Engineer: The target is Protein ENU31_01860, from Thermoproteota.

Target sequence: MRSLESNPIEPSELTYNDGLFLVKLARQAIEKYVAEGVKIEPPKDTPEKLTKPGMAFVTIERYGEIKELRGCIGFLQPITPLVKTVINAAIAAATEDPRFPPLSKDELDNIVIEVSILSMPRQIKSINDIVVGKHGLIVSRGWYNGTLLPQVPIEYCWDRETFLAECCLKAGLDPDCWLDPRTRIYVYEAVIFYEEDPRSTIKMRNLLDEYKMKCAWLLEPST

Starting minibinder sequence: SETWLETIKRDFAEGFKKDMPALLAALETASGEEAERILKIIRRALKAQENMNRGGLVSDDDR

Predicted starting complex, target first:
Amino acid sequence: MRSLESNPIEPSELTYNDGLFLVKLARQAIEKYVAEGVKIEPPKDTPEKLTKPGMAFVTIERYGEIKELRGCIGFLQPITPLVKTVINAAIAAATEDPRFPPLSKDELDNIVIEVSILSMPRQIKSINDIVVGKHGLIVSRGWYNGTLLPQVPIEYCWDRETFLAECCLKAGLDPDCWLDPRTRIYVYEAVIFYEEDPRSTIKMRNLLDEYKMKCAWLLEPST
Amino acid sequence: SETWLETIKRDFAEGFKKDMPALLAALETASGEEAERILKIIRRALKAQENMNRGGLVSDDDR
């Protein structure tokens, strides 16, 4: 055993059963907090792997013909055990996202939950290192900071340059912010598990397949 | 060596120290659209500081 048990978990270490555990944990955390004001603790039978430090986002969407964002909060500090990060992000997505009122008990049957577990970000030197369908982005310059999840550019069929420009805008910078040498660009990867329907089947996303299927015209060379 | 988050925190602190006093001074004499622009920058900086104090970068991704 290496002395690095505290090393942050990487997405490649997670199996489908790990994702099942984490999405159910996120739902339990939301329901207990919204209904009773109680923050749960990780279960005693939590797999040891999932107690390693980890970074995650929890996304809540309204369930219906078109899924609509209802909350999305993540914590990117790689010192908190992943299971605690997921509990904290779940509660924050439900009750602390300033775009939405706190989730009500009556909404619990009509939401679906997505958990994104992140790799450690790495700084890149060239925008050509960005791969849509693989990478999320972090853009940083002083107090200007912006993050976009890797699934976001697929939703809009953005190319690499548009994805980066939108992340610059998210940070509060000009869309060409990466031309300024003070701007740092980081990439990261995520594994994403989600409820297909409320409290139902947990699935794992394949972002490259989604990109190819939804955005096929963008990926074809000109004749 | 320095982690990605340590680098961001250091850059944040340096930018805050260097630029925030000038923004506050400019606000004292600004009006209308200019004052609103400066306040938006200051509010963003204060939100970023709050997020940093909560354990790093907290994203409220709009998706």

Analyst: Every structure and binding effect here is predicted by computation rather than measured.

Engineer: Does W4F+I41T reduce how well the binder holds onto the target?

Analyst: No, the predicted hold becomes firmer, and this mutant becomes the template. In binder helix 1, F4 keeps tryptophan's contacts with target P121, I138 and Y186 but leaves target L76, which now meets binder loop residues G56 and V58. In helix 2, T41 only grazes target W143, where isoleucine packs. The smaller ring may make room for the loop, though this pair alone cannot show which mutation helps.

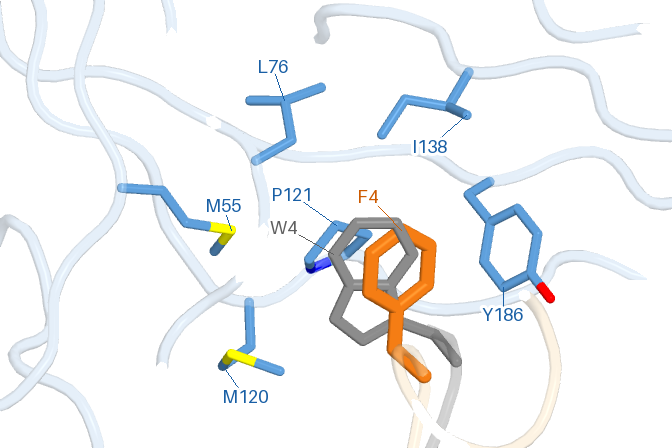
W4F among target M55, L76, M120, P121, I138 and Y186, with the old side chain gray, the new one orange and target residues blue. In every panel, a dashed line is a polar contact in that particular model; the text goes by what most predictions agree on, which may be fewer bonds.

Engineer: Does the V58F mutant bind more tightly or more loosely than the template?

Analyst: More loosely, by prediction, so valine stays. Binder V58 rests against target F57 and L76 and makes a backbone hydrogen bond with target G74. Phenylalanine moves to target G146 and T147, and binder G55 and G56 lose their backbone bonds to L76. The ring seems too bulky for the loop's seat.

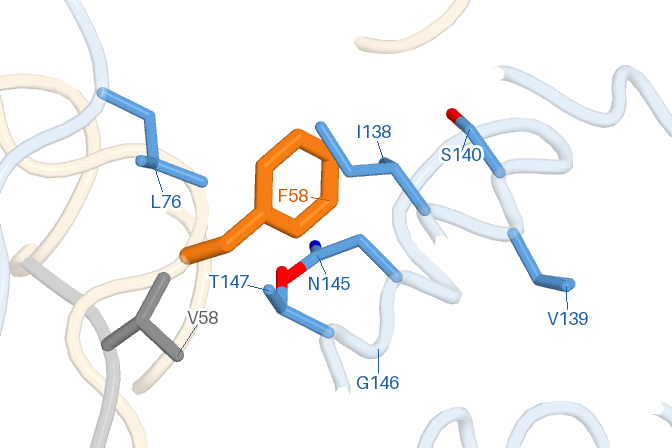
V58F with target L76, I138, V139, S140, N145, G146 and T147.

Engineer: Is binding impaired by R54E?

Analyst: Yes, predicted binding is severely impaired. R54 in the binder loop forms a salt bridge with target E96, whereas glutamate merely brushes target Q77. Backbone bonds from binder M52 and G55 also disappear. Reversing the charge probably turns an anchor into a repulsion, and the template keeps arginine.

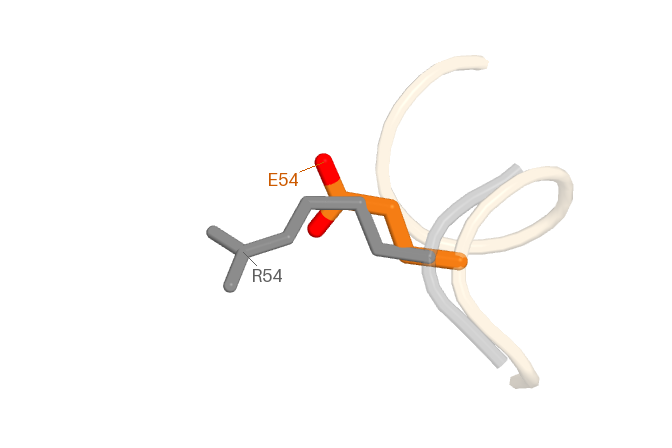
R54E, with the old binder laid onto the new pose.

Engineer: What's the effect of R10P+M20L on binding?

Analyst: Negative, and strongly so: the prediction finds no reliable placement for this mutant, and it is dropped. In the template's first helix, R10 sits near the like-charged target R184, and M20 leans on target W143. Proline may disrupt that helix, but its effect cannot be separated from leucine's.

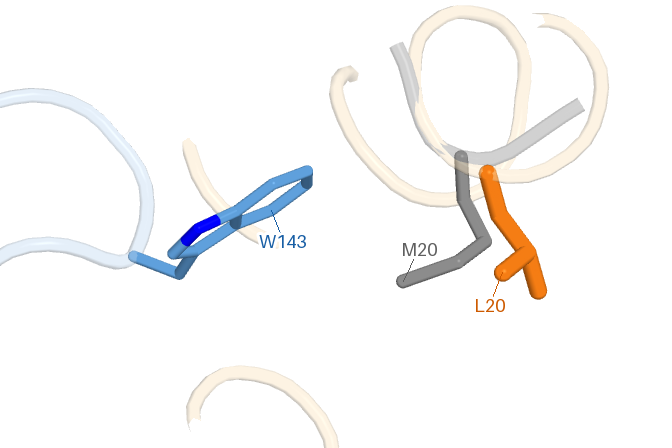
M20L beside target W143, with the mutant laid onto the earlier design's pose.

Engineer: Predict the outcome of D62N on complex formation.

Analyst: It is predicted to leave complex formation about the same, so the template stands. Binder D62, near the loop's end, hardly reaches target R99 and Y156, and asparagine only skims target K170. Neighboring binder D61 loses a salt bridge to K170 at no evident cost.

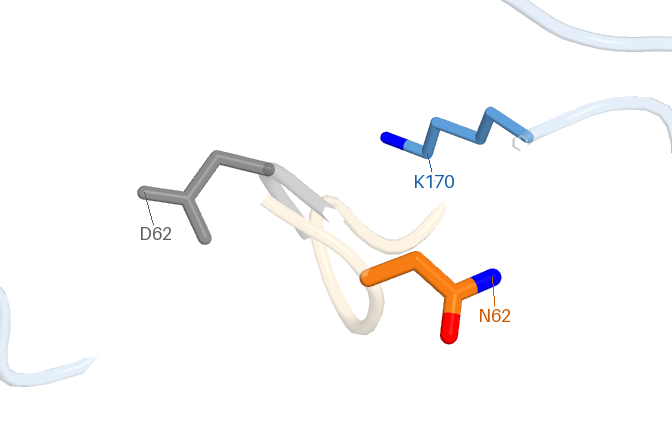
D62N near target K170, with the old binder laid onto the new pose.

Engineer: Good or bad for binding: A48F?

Analyst: Bad, in the prediction, and it is not kept. A48 in binder helix 2 fits against target W143, while phenylalanine meets target N145 instead. Binder T41 replaces R44 against target Y144, and binder S59 loses a backbone hydrogen bond to target K170. A large ring here may nudge the helix out of position.

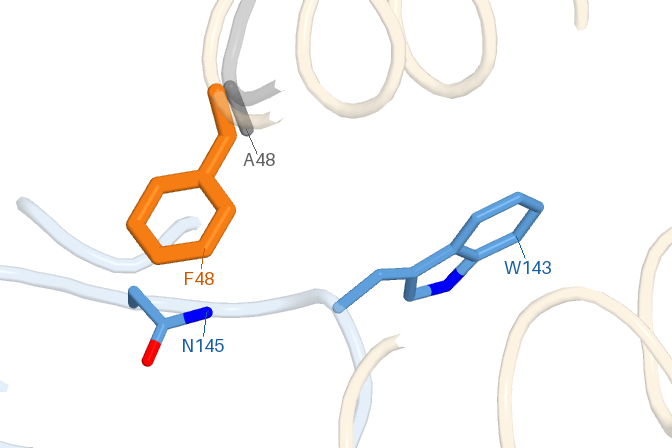
A48F with target W143 and N145.

Engineer: Does I8M weaken the binder's hold?

Analyst: No, the computed hold is essentially unaffected, and isoleucine stays. This helix 1 side chain trades target Y186 for target S140, while binder D11 gains packing against target R184. The exchanges appear to balance.

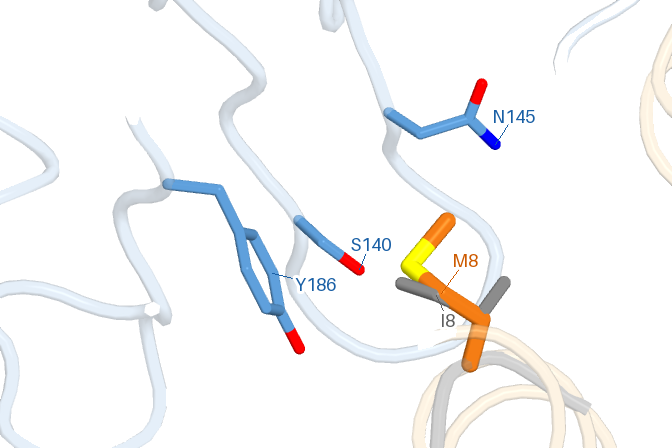
I8M with target S140, N145 and Y186.

Engineer: Does F4W bind more tightly or more loosely than the template?

Analyst: It is expected to bind more loosely, so F4 remains. Tryptophan retains target P121, I138 and Y186 and regains target L76, but binder G56, V58 and D60 lose backbone bonds to target L76, G74 and C72, respectively. Because binder T41 is still present, this reversal isolates a benefit of phenylalanine. The larger ring plausibly competes with the loop for space.

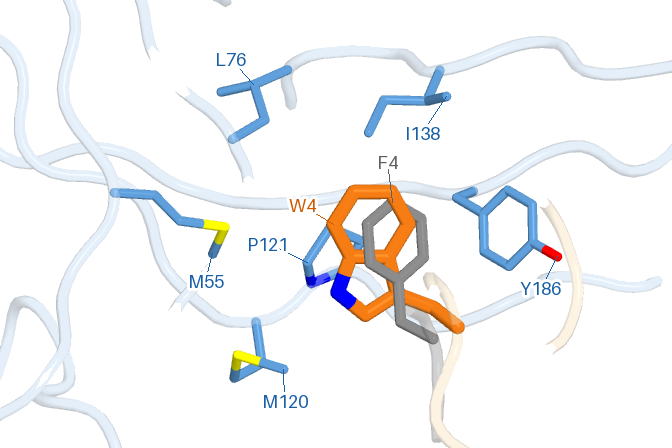
F4W among target M55, L76, M120, P121, I138 and Y186.

Engineer: Is binding impaired by F4I?

Analyst: Yes, modelled binding is greatly impaired, and the mutation is discarded. Isoleucine still touches target P121 and Y186 but misses I138. Along the same helix, binder L5 and T7 lose their packing on target Q77 and R184. Taken with tryptophan, this suggests a site that phenylalanine fills without crowding and a shorter, branched side chain underfills.

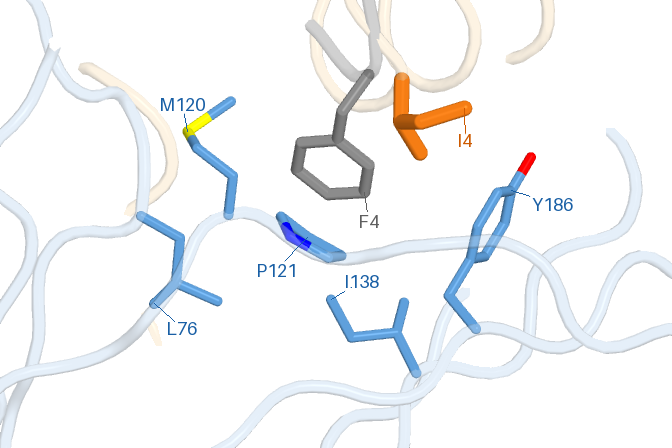
F4I among target L76, M120, P121, I138 and Y186.

Engineer: What does I8L do to binding?

Analyst: Neutral is the prediction, and the template is unchanged. Leucine gives up isoleucine's packing on target Y186 and makes only glancing contact with target S140 and N145. With methionine also tolerated, the exact shape at binder position 8 seems to matter little.

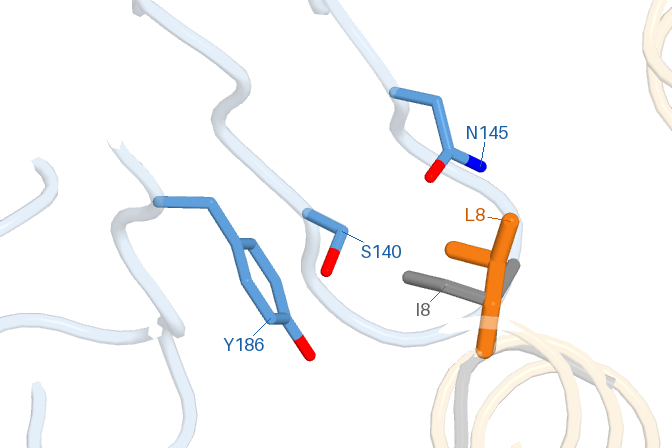
I8L with target S140, N145 and Y186.

Engineer: What outcome is predicted for complex formation with P21A?

Analyst: Complex formation is predicted to be favored, and this mutant is the new template. Neither residue at this helix 1 position has a lasting contact with the target. Elsewhere, binder F4 gains target M120. Around target W143, binder D19 gains a hydrogen bond and T41 packs closer, while binder M20 and L23 withdraw. Alanine suits a helix better than proline, so the benefit may come indirectly, through the helix's shape.

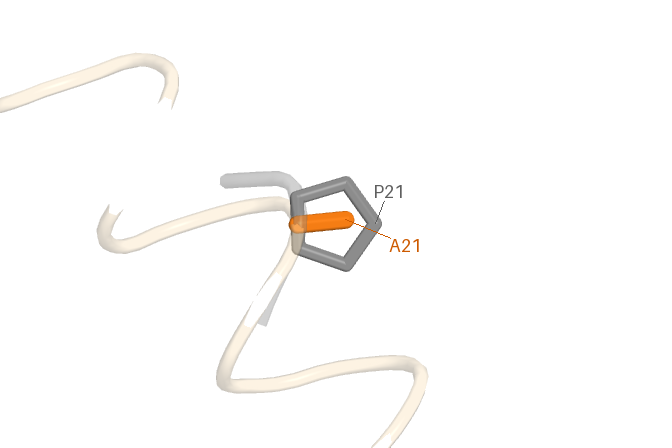
P21A, with no target residue close enough to be drawn.

Engineer: Is T7V+T41F good or bad for binding?

Analyst: Bad, as computed, so neither is carried forward. Binder V7 lies against target R184 just as threonine does, but binder F41 scarcely reaches target W143. Binder R44 also loses its hydrogen bonds to the backbone of target K170 and A171. Bulk at position 41 may displace helix 2, although neither mutation is isolated.

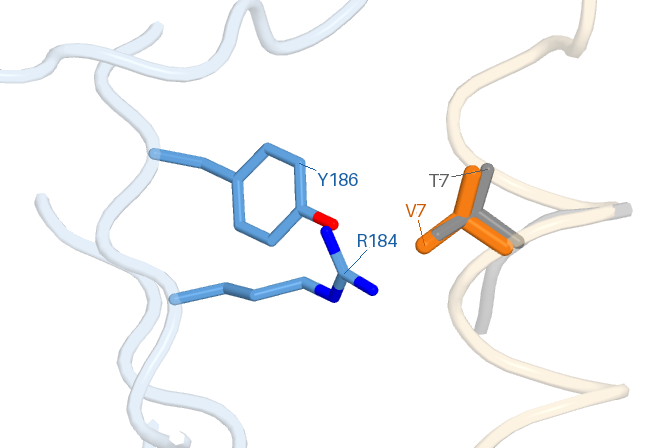
T7V with target R184 and Y186.

Engineer: Does G56D+D60R reduce the hold on the target?

Analyst: Yes, the predicted hold is reduced, and the template keeps its loop. Binder G56 bonds backbone to backbone with target L76, whereas aspartate lies against target F75. Binder D60 contacts target R99 and forms a salt bridge with target K170, whereas arginine shifts to target I73. Losing glycine's flexibility or bringing positive charge to a basic patch could each explain the decline.

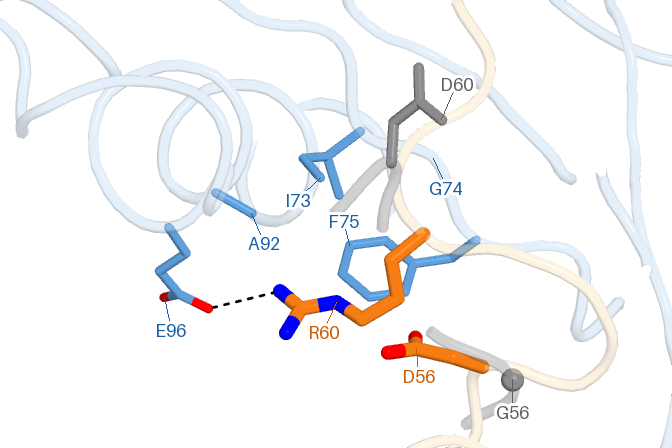
G56D+D60R with target I73, G74, F75, A92 and E96, the old binder laid onto the new pose.

Engineer: Is binding tighter or looser with D19V?

Analyst: Much looser, according to the prediction, so aspartate stays. In binder helix 1, D19 both packs against target W143 and hydrogen-bonds to it. Valine can only pack, and binder F16 and R44 lose contact with that ring too. The polar bond may help align the whole cluster.

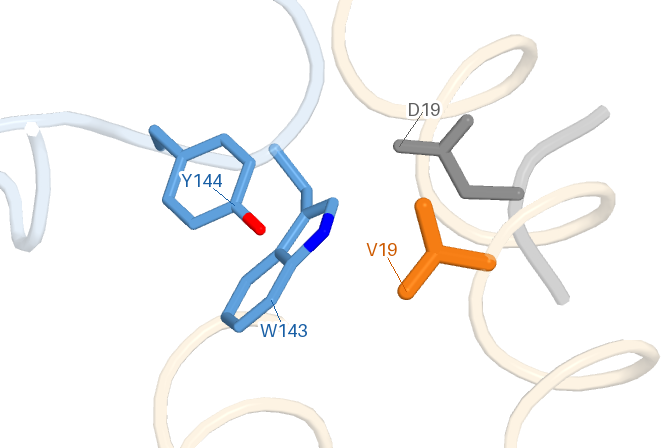
D19V with target W143 and Y144.

Engineer: Does F4M+D19S impair binding?

Analyst: Yes, heavily in the prediction, which yields no trustworthy bound arrangement, so both are rejected. The mutant replaces the binder ring that meets target M120, P121, I138 and Y186, along with the aspartate that bonds to target W143. Two anchors are probably disturbed at once, but their shares are unknown.

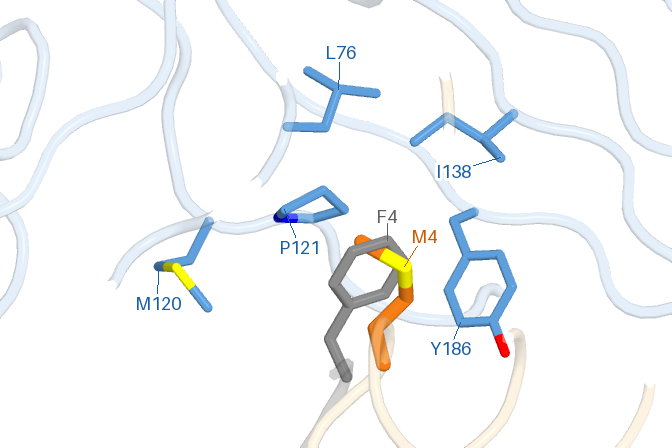
F4M among target L76, M120, P121, I138 and Y186.

Engineer: What's the effect of M52Q+R54M on binding?

Analyst: Negative, as modelled, and the template stands. M52 in binder helix 2 makes a backbone hydrogen bond to target Q77, which glutamine only brushes. Binder M54 cannot form arginine's salt bridge with target E96 and just grazes target F75. Binder G55 also loses its bond to target L76. A milder loss than with R54E fits removing a charge rather than reversing it, though M52Q may contribute.

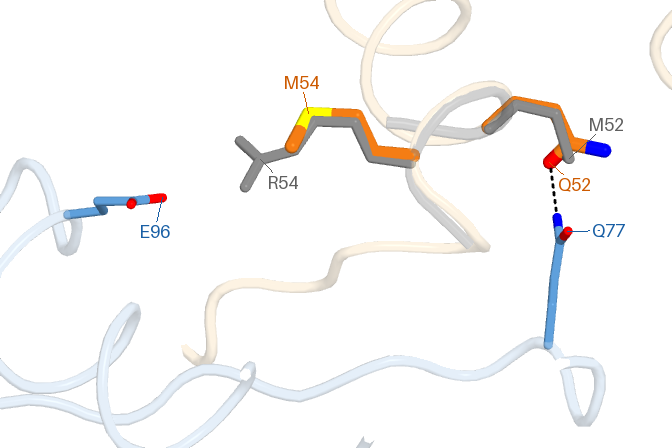
M52Q+R54M with target Q77 and E96.

Engineer: Which design is best overall?

Analyst: The one carrying W4F+P21A+I41T. It is predicted to bind far better than the starting design, with a confidently modelled interface.

Final sequence: SETFLETIKRDFAEGFKKDMAALLAALETASGEEAERILKTIRRALKAQENMNRGGLVSDDDR

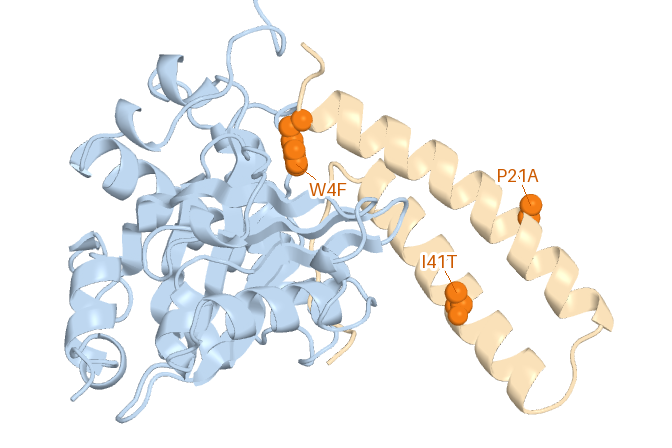
The whole final complex, with the target pale blue, the binder pale orange and side chains that differ from the start as orange spheres.

Engineer: What does this target want from a binder?

Analyst: The predictions favor phenylalanine at binder position 4, against target M120, P121, I138 and Y186. They also favor surrounding target W143 with binder F12, F16, T41, R44 and A45, plus a hydrogen-bonding aspartate at 19. Binder R44 additionally reaches the backbone of target K170 and A171, and binder D11 pairs with target R184, though neither is tested by mutation. Away from the contacts, alanine is preferred to proline at 21.

In the binder loop, they favor glycines at 55 and 56 and a compact valine at 58, making backbone bonds along target G74, L76 and Q77. Complementary charges flank that stretch, with binder R54 facing target E96 and binder D60 facing target K170. Binder positions 8 and 62 tolerate the conservative changes tried.

The predictions argue against tryptophan or isoleucine at 4, valine at 19, phenylalanine at 48 or 58, and negative charge at 54. Proline at 10, phenylalanine at 41, aspartate at 56 and arginine at 60 are suspect, though seen only in double mutants. Across these designs, a larger side chain that costs the loop its backbone bonds is predicted to be a poor trade.